# Designing a minibinder against a Spirochaetota riboflavin kinase

The chemical problem at this site was to cover exposed hydrocarbon while satisfying the polar groups around it. The target, riboflavin kinase from a Spirochaetota bacterium, presented an isoleucine-rich helix, a strand with available backbone groups and a second helix bearing charged side chains. A 78-residue minibinder lay across them, mainly through its own second and third helices.

Target sequence: MIVIGSIIHNILPNFEVLSGKVVPGANRGKLLGFPTANLDITEETLPPAGIYAVWVRIEQEGMWRPGAANVGVNPTFGEKKKKMEVHLLEYNDNLYGRTLEVVPVAYIRPEKTFKNPGKLIRQMNRDCRKVKNLLSRAEIPGSR

Starting binder sequence: QIKFDSKDFKGLKQKELRKLFNKAFSKFIKEKDGKVTEEDLEEFLKAFVKAMKKAGVSEPLISFIRFLFYSIIVDLNQ

Predicted starting complex, target first:
């Protein structure tokens, strides 16, 4: 079977960098060990709904870090707006007010609603493992 | 050589397009008896994208298929 190589890389999309400031949000994952950053990103630039493996860079500096991004609609009173939440793998510092650059790489799965916190935790663990695997095969943004 | 009928893509939303892609890819893999080359994968994706473009599928949805494709080929290599 073929490794992700030069031919496949040539037919995949170029990395598009999304940028946004971390703003207040529910951050329900924090209590479950998966803190998330709610990003103020222009809705029209967001990919279609789903869970994505992404590269993330903080304040346009340092290394690109692995992340799991949830693009979805979070209904509020009178508003149904597509938005992005990002969990940085193995990163727990407060990101509020910081600017993140996000580069989607791979689609993992559709959004799911979980009533059982245990099922959510198991799914998040699977997502993080998938992110690590997918990104281990991807080029770092800007290396092209 | 690999061709898709663009009429099958008209008006499809994300979920329908994902299902169509998965079905087409599964059929393609079966026809190759699971022995696909990198060139086969390139040909498949190029043909699928070409049909999407001819049918007027939006660029965000085309990009979505590329993101989905990446995940699928990584899974094939495990």
């Amino acid at each position: 079977m073929i490794v992700i190589g030069s031919i496949i890389h040539n037919i995949l999309p170029n990395f598009e960098v999304l940028s946004g400031k971390v703003v207040p949000g529910a951050n329900r994952g924090k209590l479950l060990g998966f803190p998330t950053a709610n990003l103020d990103i222009t809705e029209e630039t967001l990919p279609p709904a789903g869970i994505y493996a992404v590269w993330v860079r903080i304040e346009q500096e340092g290394m690109w870090r692995p992340g799991a991004a949830n693009v979805g609609v979070n209904p509020t009173f009178g508003e149904k707006k597509k938005k992005m939440e990002v969990h940085l793998l193995e990163y727990n510092d407060n990101l509020y007010g910081r600017t993140l650059e996000v580069v989607p790489v791979a689609y993992i799965r559709p959004e799911k609603t979980f009533k059982n916190p245990g099922k959510l935790i198991r799914q998040m663990n699977r997502d993080c493992r998938k992110v690590k695997n997918l990104l281990s095969r991807a080029e770092i943004p800007g290396s092209r | 050589q690999i061709k898709f009928d663009s009429k099958d893509f008209k008006g499809l939303k994300q979920k329908e397009l994902r299902k169509l892609f998965n079905k087409a890819f599964s059929k393609f893999i079966k026809e190759k008896d699971g022995k696909v080359t990198e060139e086969d994968l390139e040909e498949f994706l190029k043909a699928f994208v070409k049909a999407m473009k001819k049918a007027g599928v939006s660029e965000p949805l085309i990009s979505f298929i590329r993101f989905l494709f990446y995940s699928i080929i990584v899974d094939l290599n495990q």

All structures and outcomes here were computed, and none was checked by experiment. Each candidate was made from the best design so far and compared with it. Edited positions always belong to the binder.

## The end of helix 3 and the contacts of helix 2

The first candidate changed N to S at position 77, and predicted affinity increased. Near the end of helix 3, asparagine had touched the target's I2 and hydrogen-bonded to its backbone. The shorter serine instead lay against I4 and hydrogen-bonded to R137, plausibly a better fit between these two target helices. The edit was carried forward.

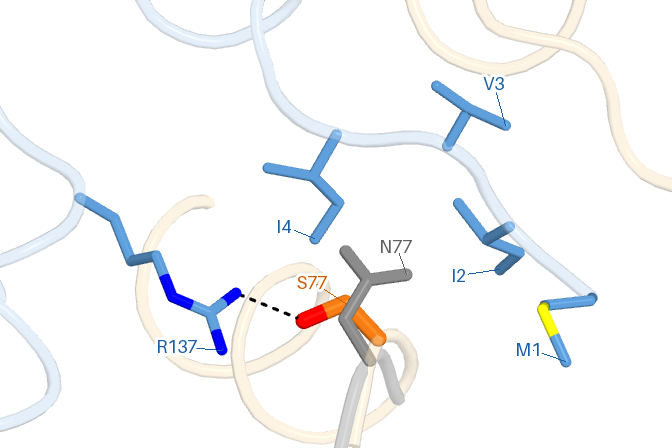
N to S at position 77 near target I2, I4 and R137, with the old side chain gray, the new one orange and target residues blue. Only one of the repeated predictions is pictured each time, with dashes for its possible hydrogen bonds; the discussion ignores those that don't recur across predictions.

Three edits came together next: E to N at position 38, F to D at position 64 and L to A at position 68. They were computed to be strongly unfavorable, and the binder could not be placed reliably. E38 had hydrogen-bonded to the target's S6 and I7, while F64 and L68 had covered the target's Y107. Replacing nonpolar cover with a charge and a methyl group may have hurt, but no edit was isolated.

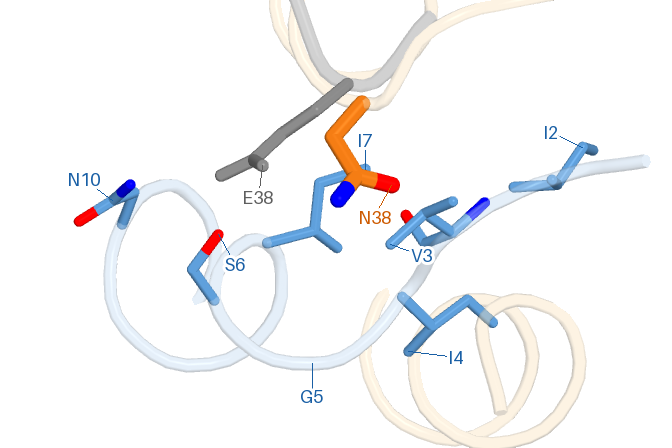
E to N at position 38, laid onto the earlier design's pose, near target S6, I7 and N10.

Changing P to K at position 60 left predicted affinity about the same. This helix 3 proline only grazed the target's P48. Lysine hydrogen-bonded to the backbone of target E44 and L46 but approached the similarly charged K82, which may have offset the gain. Proline was retained.

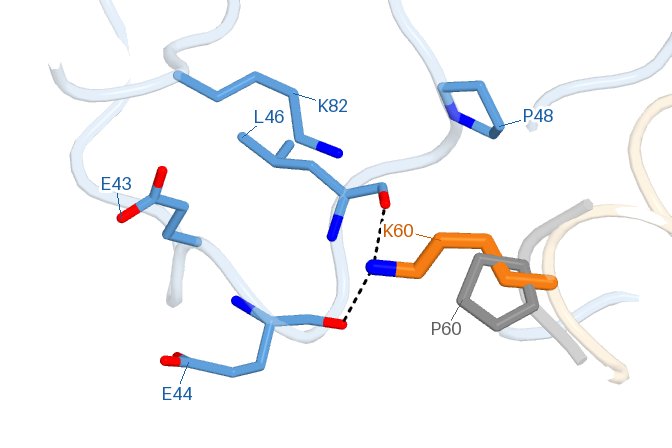
P to K at position 60, with target E44, L46, P48 and K82.

## Helix 3 and the neighboring nonpolar surface

With V to Y at position 74, the candidate came out far behind in the prediction. Valine had nestled against the target's L134 and R137. Tyrosine also reached N133, but the binder's Y70 lost its hydrogen bonds to the backbone of target L134 and A138. The ring probably did not fit the space that valine occupied.

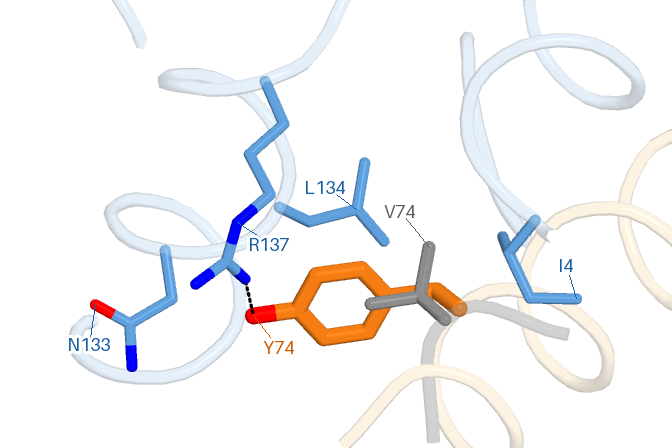
V to Y at position 74 beside target N133, L134 and R137.

The edit L to S at position 45 was computed to be neutral and was not kept. Both side chains touched the target's I11 from helix 2, while nearby contacts shifted. A large nonpolar group did not seem essential here.

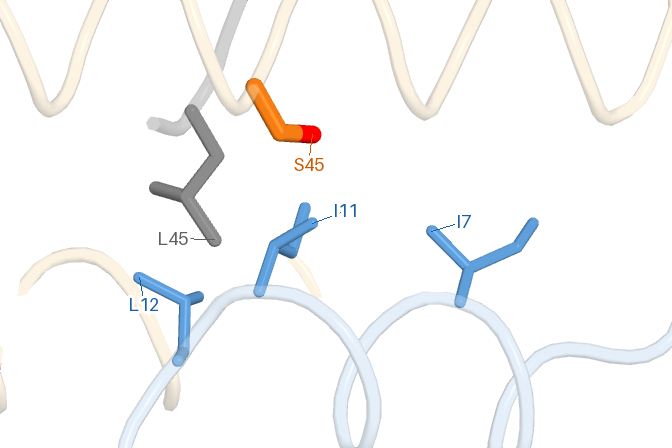
L to S at position 45, with target I7, I11 and L12.

For P to N at position 60, predicted affinity was essentially unchanged. Asparagine hydrogen-bonded to the backbone of the target's L46 and sat more firmly against P48 than proline had. These added contacts brought no clear benefit even without a positive charge, so proline stayed.

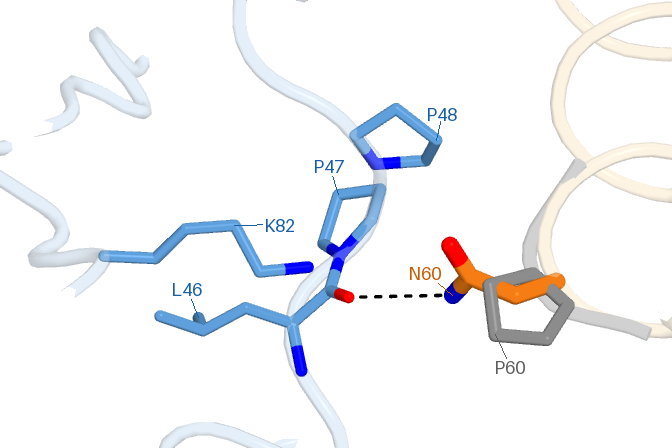
P to N at position 60 near target L46, P48 and K82.

Predicted affinity decreased sharply with I to R at position 73. Isoleucine in helix 3 had rested against the target's I4, whereas arginine only brushed I8 and L12. The binder's E38 also lost its hold on target S6 and I7. A charged group was probably ill suited to such oily surroundings.

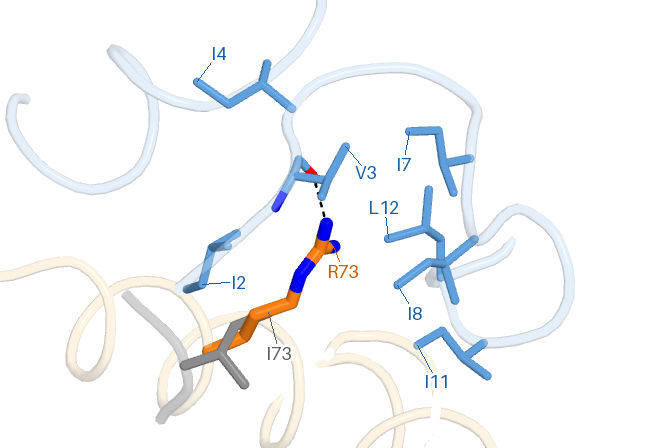
I to R at position 73 among target I4, I8, I11 and L12.

## The target's strand and the edges of the site

Another candidate combined V to F at position 36, P to I at position 60 and F to V at position 67. It fell far behind in the prediction, with no dependable model of the complex. The binder's loop residue V36 and its P60 had made only glancing contacts, but F67 had fitted among the target's F15, Y52 and the strand from P104 to Y107. Losing that ring was a plausible cause, though the other edits could have contributed.

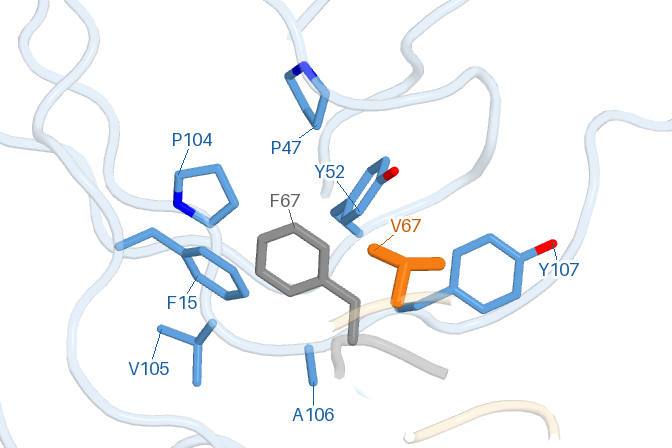
F to V at position 67, with target F15, Y52 and P104 to Y107.

Replacing Q with M at position 78, the binder's last residue, was computed to be unfavorable. Glutamine had hydrogen-bonded to the target's N133. Methionine lacked the amide and merely skimmed N133 and R137, apparently too little to make up for the lost bond.

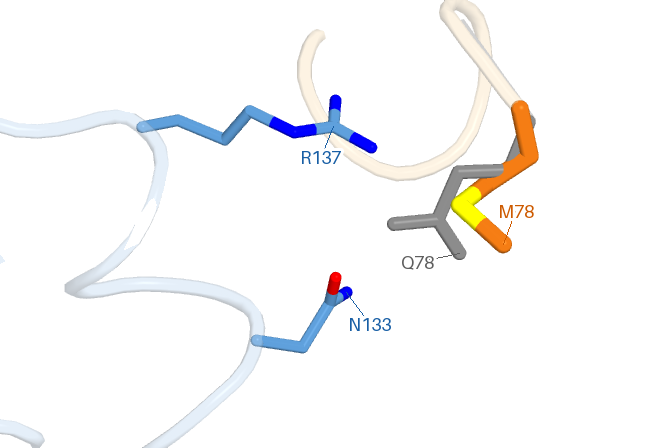
Q to M at position 78 beside target N133 and R137.

The next candidate carried E to Q at position 38, E to L at position 42 and S to R at position 63, and it came out ahead in the prediction. In helix 2, Q38 kept the hydrogen bond to the target's S6, while L42 lay against target I7 and N10, where glutamate had only grazed N10. In helix 3, R63 formed a salt bridge with the target's E16, where serine had had no lasting contact. Added nonpolar cover and charge pairing could both have helped, but their shares were not separated. All three edits were carried forward.

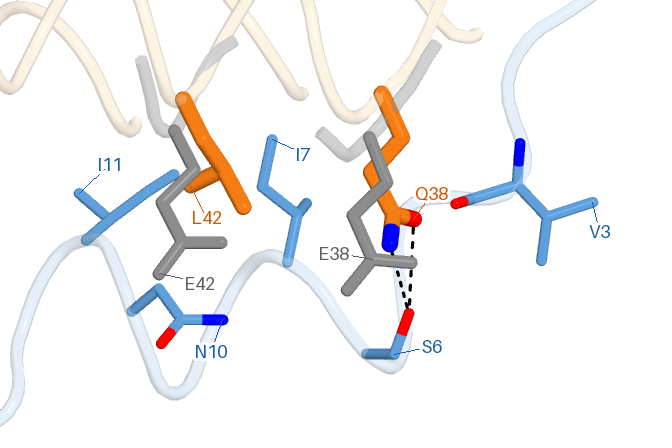
E to Q at position 38 and E to L at position 42, with target S6, I7, N10 and I11.

## Charged partners of helix 3

Predicted affinity held steady after D to N at position 75. Aspartate had formed a salt bridge with the target's K130, and asparagine made no persistent contact. The pair seemed to add little, as often happens when charges are well solvated. Aspartate remained.

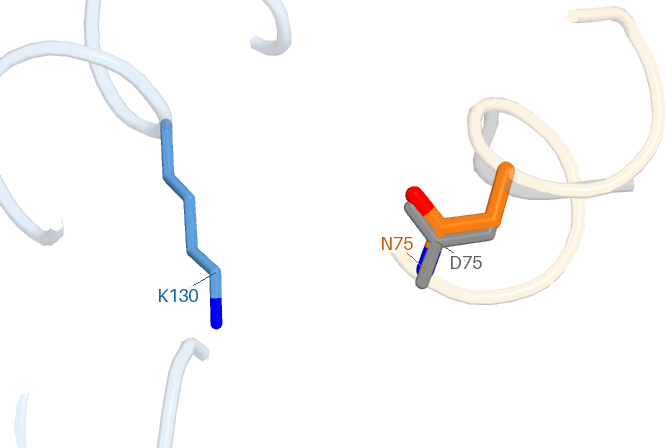
D to N at position 75 opposite target K130.

Changing R to Y at position 63 decreased predicted affinity. Tyrosine lay against the target's P13 and F15 and hydrogen-bonded to the P13 backbone, but the salt bridge to E16 was gone. The binder's F67 and Y70 also lost contact with target L12 and I11, respectively. The new contacts apparently did not repay these losses.

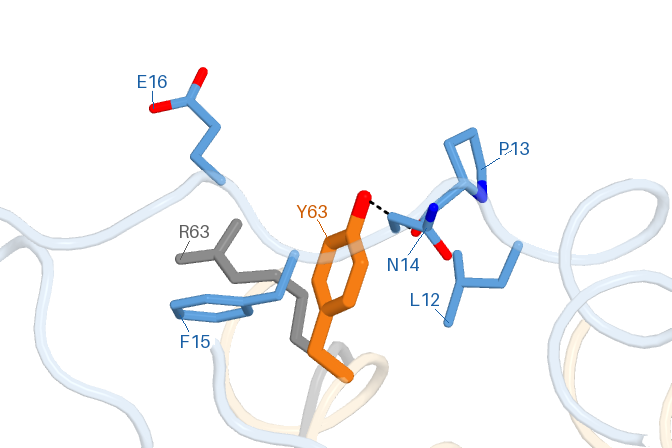
R to Y at position 63 near target P13, F15 and E16.

## Helix 3 between the target's helices

The edit V to I at position 74 was computed to be highly unfavorable. Isoleucine touched the same target residues as valine, L134 and R137, so its own contacts did not explain the drop. Elsewhere, the binder's F67 lost target L12, and its Y70 and I73 lost target I11. One extra carbon may have been enough to shift the helix.

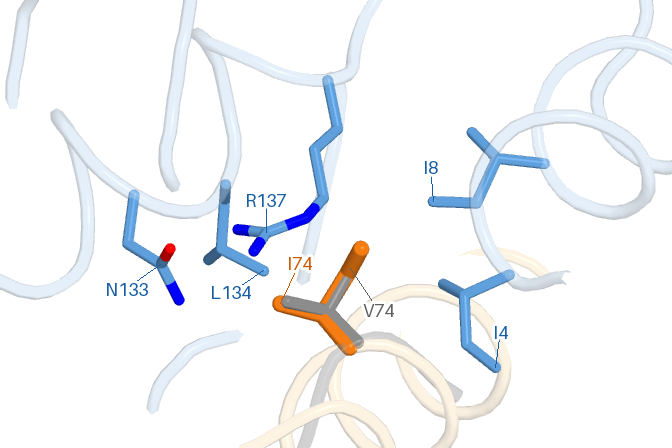
V to I at position 74, with target I4, L134 and R137.

A candidate with I to W at position 73 came out roughly level in the prediction and was set aside. Isoleucine had touched the target's I4 and I11, while tryptophan covered I7, I8 and I11. The binder's Q38 and S77 lost their hydrogen bonds to target S6 and R137, perhaps cancelling any benefit from the broader ring.

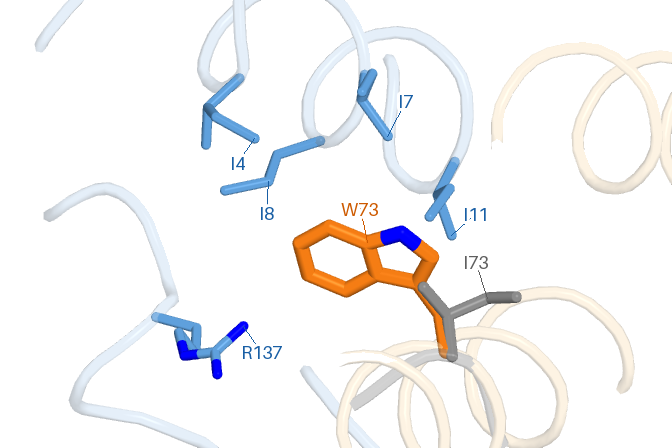
I to W at position 73 among target I4, I7, I8 and I11.

With I to L at position 73, predicted affinity showed no real change. Leucine kept the target's I11 and exchanged I4 for I7. Together with tryptophan and arginine, this suggested that nonpolar character mattered more here than exact shape. Isoleucine was kept.

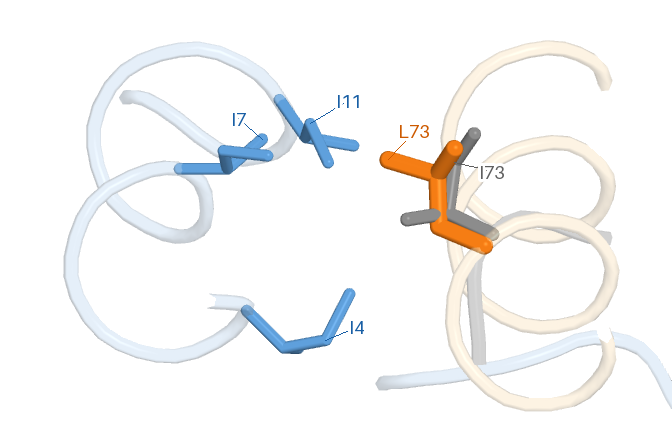
I to L at position 73 beside target I4, I7 and I11.

## Helix 3 along the target's loops, strand and helices

The edit R to K at position 63 was neutral in the prediction, and arginine stayed. Lysine preserved the salt bridge with the target's E16 and also lay against that residue. Given the result with tyrosine, positive charge seemed to be the useful feature.

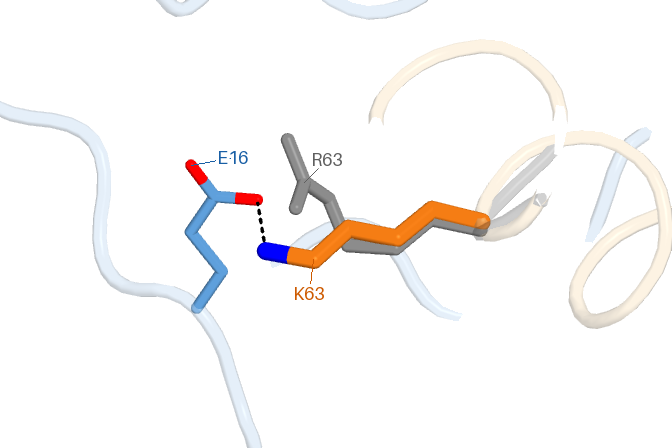
R to K at position 63 facing target E16.

Predicted affinity decreased when F was changed to A at position 67. Alanine kept the backbone hydrogen bond to the target's Y107 and the contact with A106, but lost the ring's contacts with L12, Y52, P104, V105 and Y107. The backbone bond alone presumably could not compensate for the vacated nonpolar space.

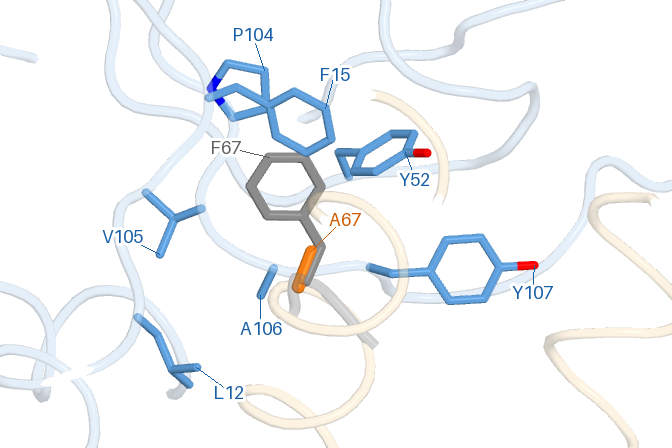
F to A at position 67, with target L12, Y52 and P104 to Y107.

The candidate with V to S at position 74 came out a long way behind in the prediction. Where valine had sat against the target's L134 and R137, serine made only faint contact with them and with N133. The binder's Q38, R66 and F67 lost contacts too. Since smaller and larger replacements all fared badly, this position appeared to need valine's particular size and shape.

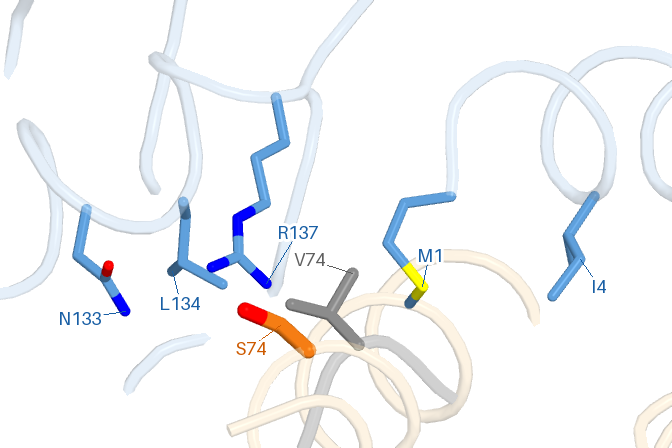
V to S at position 74 near target N133, L134 and R137.

The edit P to K at position 60, now alongside Q38, L42 and R63 in the binder, increased predicted affinity and was kept. Lysine again hydrogen-bonded to the backbone of the target's E44 and L46 near K82, and this time it also rested against P48, which proline had only grazed. The intervening edits may have positioned it better than when it was neutral, though the contacts did not settle the reason.

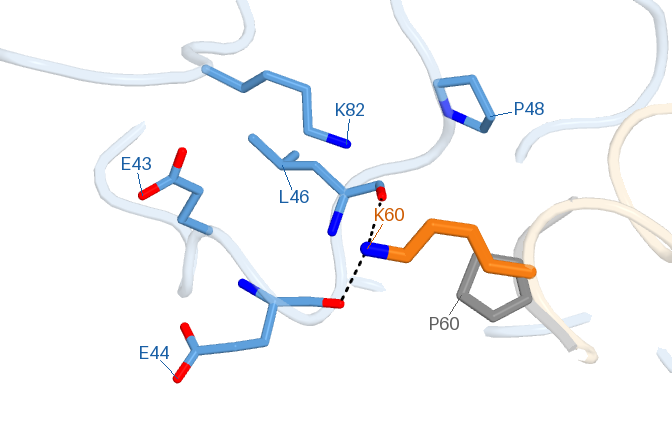
P to K at position 60, with target E44, L46, P48 and K82.

## The whole interface

That last candidate was the best overall. It differed from the start at Q38, L42, K60, R63 and S77, and came out far ahead of it in the prediction, with a confidently modelled interface.

Final binder sequence: QIKFDSKDFKGLKQKELRKLFNKAFSKFIKEKDGKVTQEDLLEFLKAFVKAMKKAGVSEKLIRFIRFLFYSIIVDLSQ

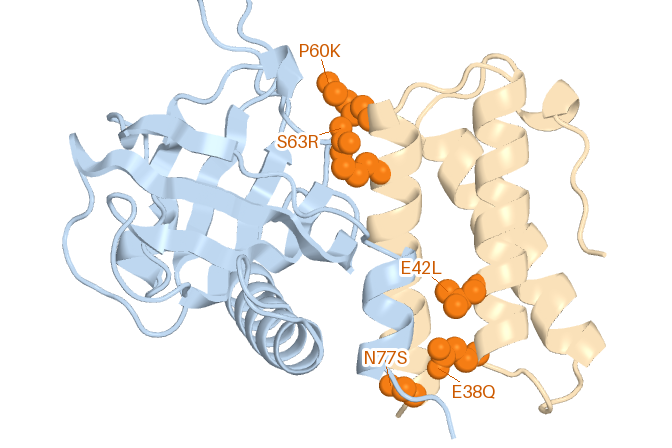
The final complex, with the target pale blue, the binder pale orange and side chains that differ from the start as orange spheres.

The predictions favored a closely fitted, largely nonpolar face on binder helix 3. They preferred an aromatic ring at position 67 against the target's strand, valine at 74 against target L134 and R137, and a nonpolar side chain at 73 against the isoleucine-rich helix. The binder's Y70 spanned the center, and its F64 and L68 covered target Y107, but none of these was edited alone.

Around that core, the predictions favored serine at 77, a positive charge at 63 opposite target E16 and, in the final background, lysine at 60. Glutamine at 38 and leucine at 42 were supported only as part of a combined edit. Glutamine was preferred to methionine at 78, although its hydrogen bond was absent from the final model, while positions 45 and 75 tolerated the replacements tried. The edits to avoid, by these predictions, were resizing the side chain at 74, placing arginine at 73, removing the ring at 67 and trading the charge at 63 for an aromatic contact.